The target is RraB, a ribonuclease E inhibitor from Flavobacteriaceae; the sequence may cover just one domain. The binder is a nanobody, numbered sequentially along its chain. All structures and outcomes here are computed, not measured, and may be mistaken.

Target: MKLIDKSTILEVFEDIRQKGEWDINRELLYGYFFLDENRQKLKTVGDNLKKNGYTFVDIFKAESEENEKAEMYYLHIEKVEIHSVDSLFERNIEFYKVAEKFGINSYDGFDIGDV

Starting nanobody: QVQLQESGGGLVQAGGSLRLSCAASGTLLSTSSAGWYRQAPGKEREFVATISRRGRTNYADSVKGRFTISRDNAKNTVYLQMNSLKPEDTAVYYCAVLGYRVGLRSRTYHYWGQGTQVTVSS

Here is the predicted structure of the unmutated complex.
Amino acid sequence: MKLIDKSTILEVFEDIRQKGEWDINRELLYGYFFLDENRQKLKTVGDNLKKNGYTFVDIFKAESEENEKAEMYYLHIEKVEIHSVDSLFERNIEFYKVAEKFGINSYDGFDIGDV
Amino acid sequence: QVQLQESGGGLVQAGGSLRLSCAASGTLLSTSSAGWYRQAPGKEREFVATISRRGRTNYADSVKGRFTISRDNAKNTVYLQMNSLKPEDTAVYYCAVLGYRVGLRSRTYHYWGQGTQVTVSS
């Protein structure tokens, strides 16, 4: 299992602070991405997470990597949240476990944007 | 492949107006925040305006009240209306799609256009 480590999250948070475009200490829009070849599995995860306060954004085709045998798809869900480095790291661990629970190929990380 | 193409720059007299456009391909602007930045010769690129995916705008103090950012999701295009232009607004203006995507298969910190020159004469 590959993890996005805390140093990577810290680097992103420091870049946001340095640029001053957004306040990292306020609510921001956090997106989360699951990757699988089976769109119905992704929809099931998305529907489950909607019950837990996440917004279902989309299921869309992932860019093909060389030598992939099947088309891959992303589930994109999102939530307006306040995170620290530690809390976002723990959220990533939570979603690695969600991917395992639902038999999803991988949890493929997050994005951060403004609301 | 995400590409951003700015247009609408040019030479204008002080007090005049210009409207910059940024057409995106390879991504949907409706799913991201977008912005305009500018860079004068010998200076660092600076923030001008942003618009979040839900429509919240933010402006640098130097342009508040004169510049307006907007977006047309159907045309996948972001705009910067620049009014009451001053010589100090002279710069190359860059469109950006803003966001910090961190994943196992991809990592992208903002996408940038090639820029369009704006020159404001006295």

The site spans a target helix bearing V12, D15 and I16, a loop with E21 and W22, and a strand from D108 that leads into D114 and V115. The nanobody's CDR3 lies along the strand and helix, while CDR2 meets the target's E78 and chain end.

Changing S to A at position 33, in CDR1, gives a mutant expected to be a weaker binder. Serine only grazes target D114, and alanine holds no steady contact. The hydroxyl may be useful beside this polar spot.

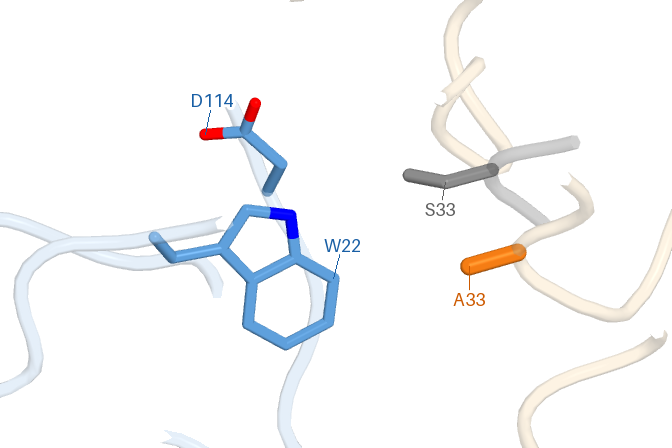
S to A at position 33 near target W22 and D114, with the old side chain gray, the new one orange and target residues blue. Here and below, any dashes link polar atoms that lie close in one sampled model; some don't hold up in repeat predictions, and the text doesn't count them.

With Y to H at position 100 and R to W at position 105, both in CDR3, predicted binding is much weaker. The tyrosine packs against target V12, D15, I16 and W22, and the arginine forms salt bridges with target E65 and E68. The mutant has no reliable pose, and either change could be responsible.

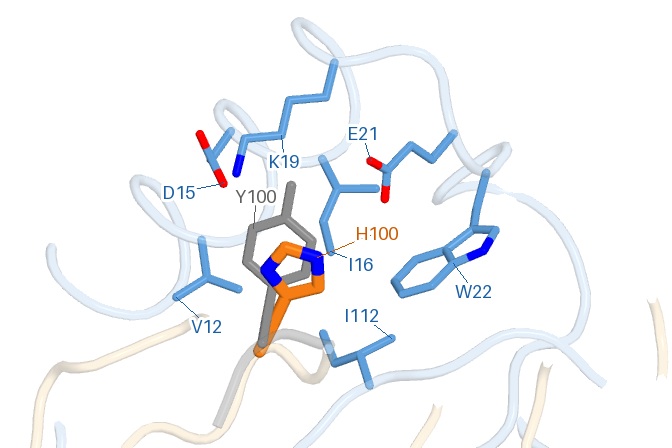
Y to H at position 100, with target V12, D15, I16 and W22.

R to L at position 107 is expected to weaken binding. This CDR3 arginine only brushes target T8 and E11, yet the leucine mutant cannot be placed confidently. A positive charge may suit the acidic helix.

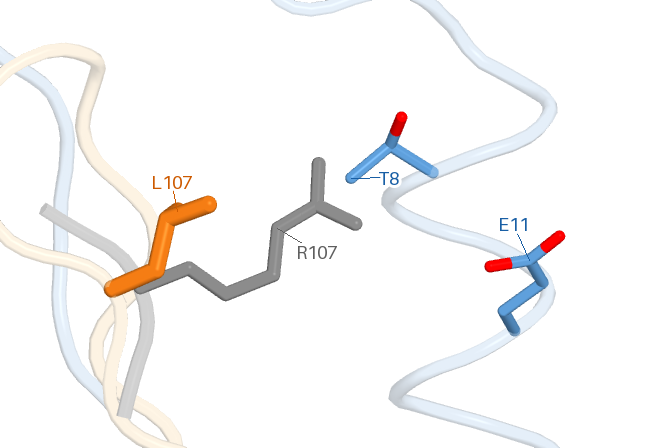
R to L at position 107, with target T8 and E11.

G to T at position 103 yields what is expected to be a stronger binder, and becomes the running best. Both residues lie at the edge of contact with target I4 and D108, though the neighboring binder V102 now packs against target V12. Threonine may restrict a flexible stretch of CDR3.

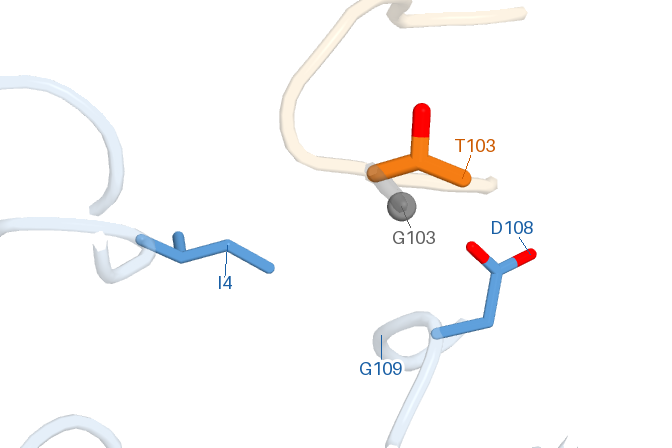
G to T at position 103, with target I4, D108 and G109.

Y to Q at position 109 strengthens predicted binding and is carried forward. In the running best, the tyrosine rests on target K19 and W22 and hydrogen bonds to E21; glutamine makes no lasting contact. The pose shifts, bringing framework Y37 and F47 against target E21, which may outweigh the lost contacts.

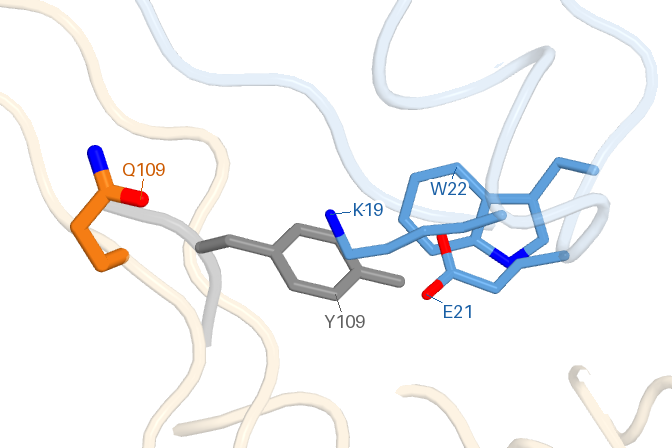
Y to Q at position 109, with target K19, E21 and W22.

After V to L at position 102, the mutant is expected to be a much weaker binder. Leucine keeps the backbone hydrogen bond to target F110 and the packing on I4 and F110, but touches T8 instead of V12. Framework packing on target G20 and E21 also diminishes, suggesting that the longer side chain unseats the nanobody.

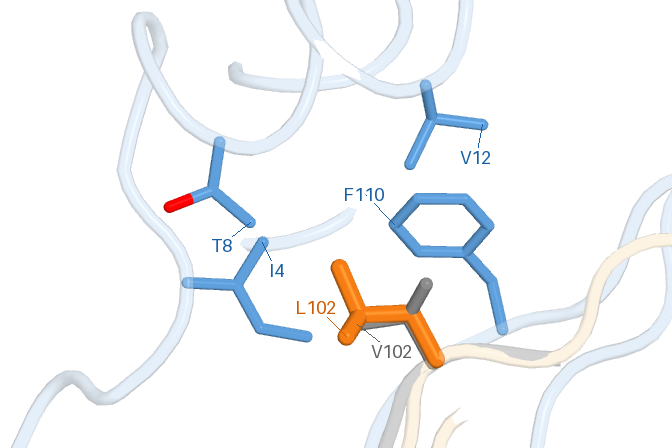
V to L at position 102, with target I4, T8, V12 and F110.

A far weaker binder is expected from H to R at position 110. The histidine packs against target K19 and hydrogen bonds to E21, while arginine leaves the pose uncertain. A long, positive side chain may sit poorly beside that lysine.

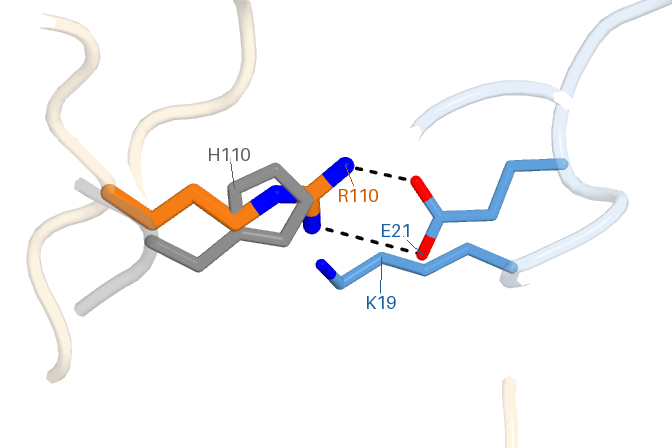
H to R at position 110, with target K19 and E21.

Combining Y to R at position 100 with V to L at position 102 sharply weakens predicted binding, and no dependable pose emerges. The pair replaces side chains that cover target I4, V12, I16 and W22. Since the leucine is costly alone, the arginine's share is unknown.

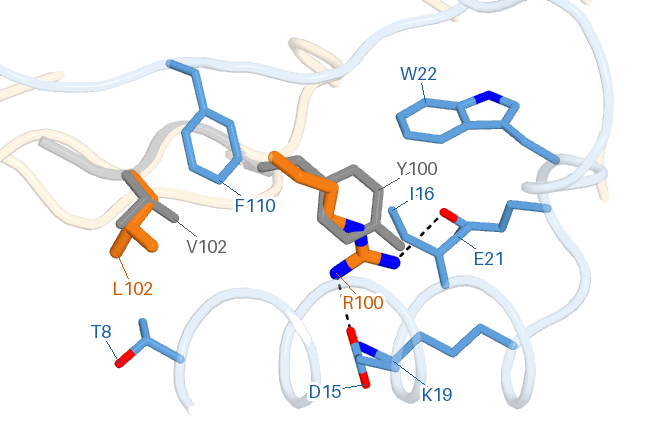
Y to R at position 100 and V to L at position 102, with target T8, I16, W22 and F110.

On its own, Y to W at position 100 is expected to make a much weaker binder. Tyrosine fits among target V12, I16, W22 and I112 and now hydrogen bonds to E21. The tryptophan mutant has no trustworthy pose, so the pocket probably needs tyrosine's shape or hydroxyl as well as an aromatic ring.

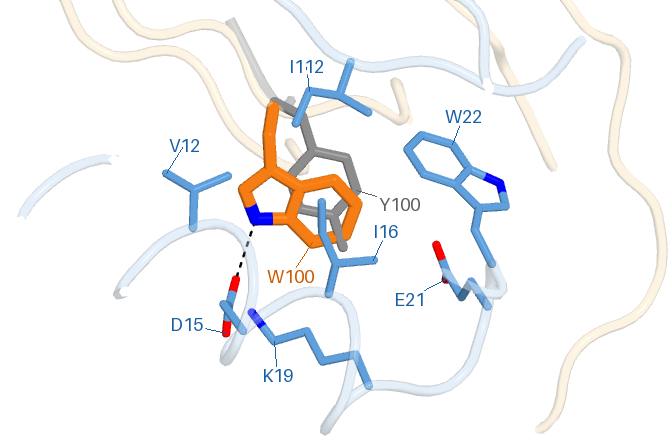
Y to W at position 100, with target V12, I16, E21, W22 and I112.

Predicted binding falls steeply with R to S at position 54 plus Y to G at position 100. These remove a CDR2 arginine that pairs with target E78 and packs on L29 and V115, along with the pocket-filling ring. The model finds no convincing pose, and the two effects cannot be separated.

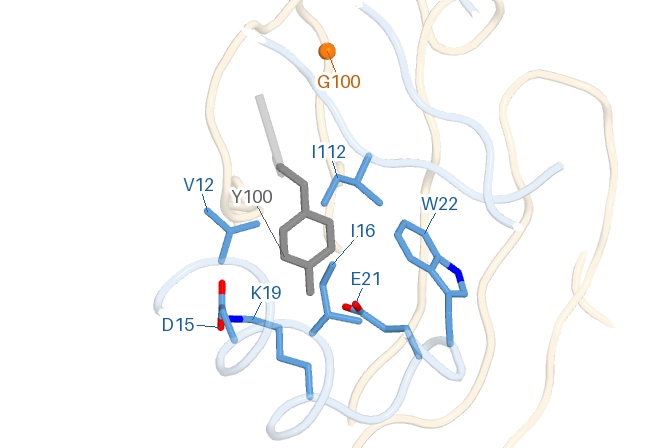
Y to G at position 100, laid onto the earlier pose, with target V12, I16, W22 and I112.

S to G at position 106 leaves expected binding about the same, and serine stays. Neither residue holds a contact with the target. Nearby CDR3 contacts rearrange, with binder R101 trading its salt bridge from target D111 to D108, to no evident net effect.

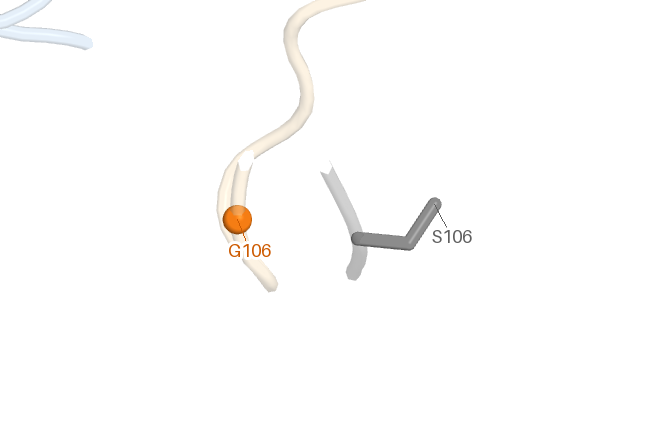
S to G at position 106, with the old binder laid onto the new pose and no target residue close enough to draw.

The mutant with R to S at position 53 is expected to be a far weaker binder. Serine hydrogen bonds to the backbone of target D114 but gives up arginine's salt bridge to E78, and binder R54 loses its packing on target L29. This acidic patch seems to call for a long, positive side chain.

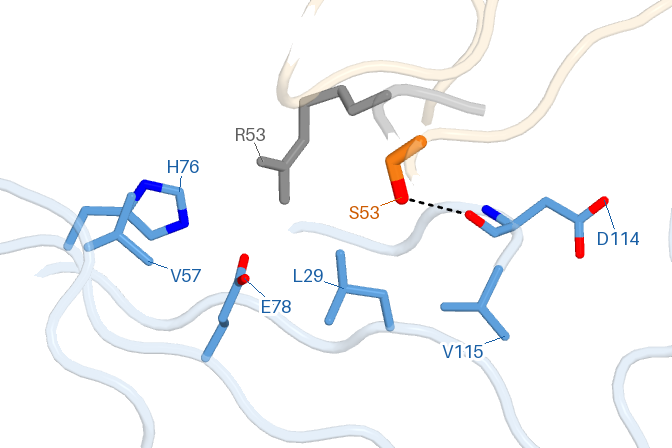
R to S at position 53, with target L29, E78, D114 and V115.

S to Y at position 33 greatly weakens predicted binding. Where serine just reaches target W22, tyrosine packs against W22 and G113. The added contact does not explain the loss, although a ring may be too bulky here.

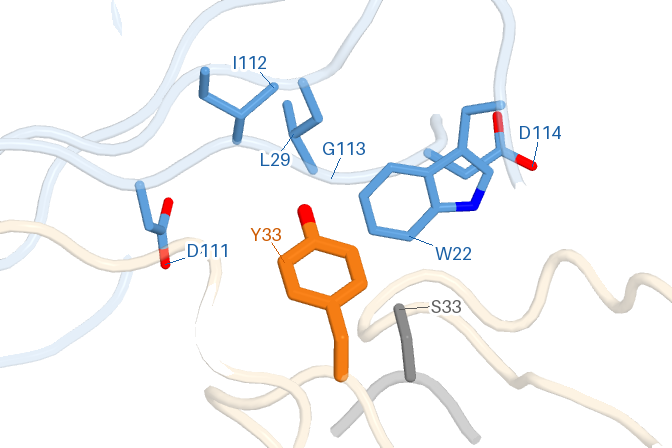
S to Y at position 33, with target W22, G113 and D114.

From L to I at position 98, in CDR3, a stronger binder is expected, and it becomes the running best. Leucine touches target E21 and W22, isoleucine only W22. The contacts offer no clear reason, but branching nearer the backbone may suit the base of the loop.

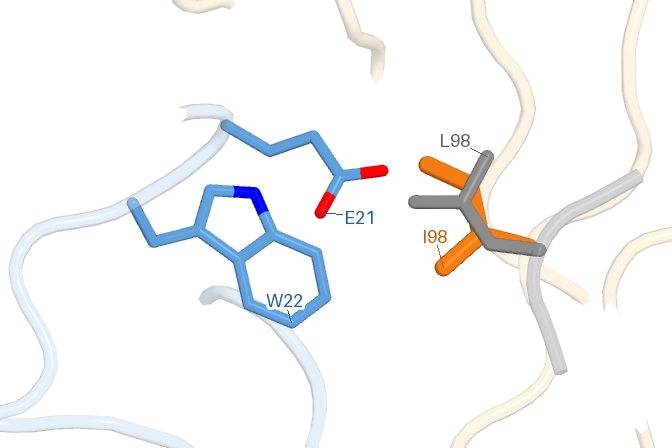
L to I at position 98, with target E21 and W22.

Q to R at position 109 lowers predicted affinity, so glutamine stays. Neither side chain steadily touches the target, leaving the difference unexplained.

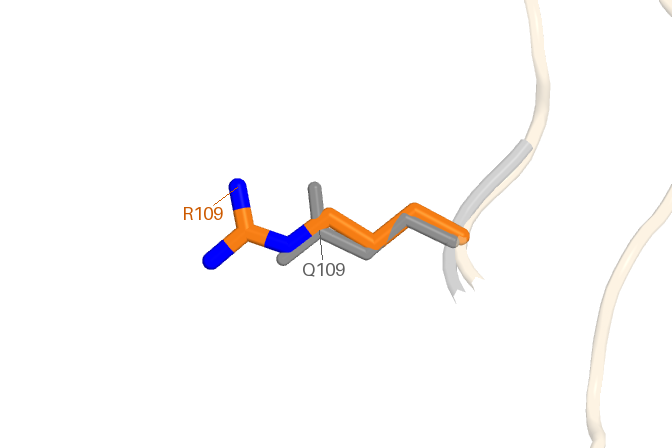
Q to R at position 109, with no target residue close enough to draw.

Together, S to D at position 33 and L to A at position 104 are expected to make a stronger binder, and both are kept. Aspartate packs against target W22 and hydrogen bonds to the backbone of D114, both of which serine only skims. Alanine retains leucine's contact with target K2 but loses those with L3 and D108, while binder R101 gains a salt bridge to D108. Neither change is tested alone, so the gain belongs to the pair.

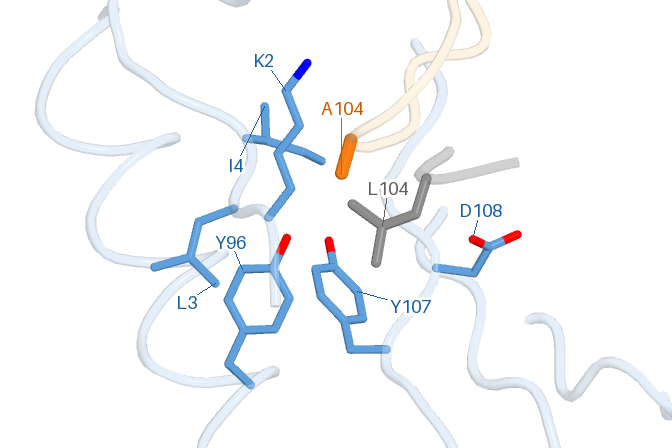
L to A at position 104, with target K2, L3, I4 and D108.

The best design overall carries D33, I98, T103, A104 and Q109. It has a confidently modelled interface and is expected to be a much stronger binder than the starting nanobody.

Final nanobody: QVQLQESGGGLVQAGGSLRLSCAASGTLLSTSDAGWYRQAPGKEREFVATISRRGRTNYADSVKGRFTISRDNAKNTVYLQMNSLKPEDTAVYYCAVIGYRVTARSRTQHYWGQGTQVTVSS

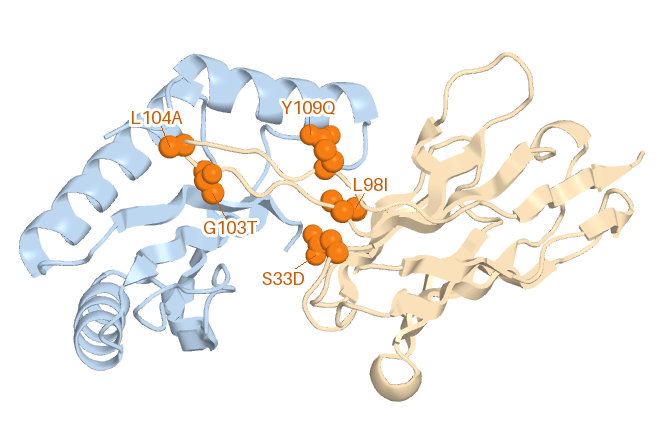
The final complex, with the target pale blue, the binder pale orange and side chains that differ from the start as orange spheres.

Against this target, the predictions favor a closely fitted CDR3 core: binder Y100 among target V12, I16 and W22, and binder V102 against target I4, V12 and F110. Their backbones hydrogen bond to target I112 and F110, respectively. Enlarging either, to tryptophan at 100 or leucine at 102, carries a heavy predicted cost.

Around that core, the predictions favor arginines facing acids. Binder R53 pairs with target E78, and binder R107 with target E11 and D15 in the final model. Binder R54, R56 and R101 also form salt bridges, though none is tested alone. Extra arginines at binder positions 109 and 110 are best avoided: glutamine is preferred at 109, and histidine at 110, where it joins framework Y37 and F47 around target E21.

Elsewhere on the binder, the predictions favor isoleucine at 98, threonine at 103 and a small polar residue at 33 rather than alanine or tyrosine, with aspartate there supported only alongside alanine at 104.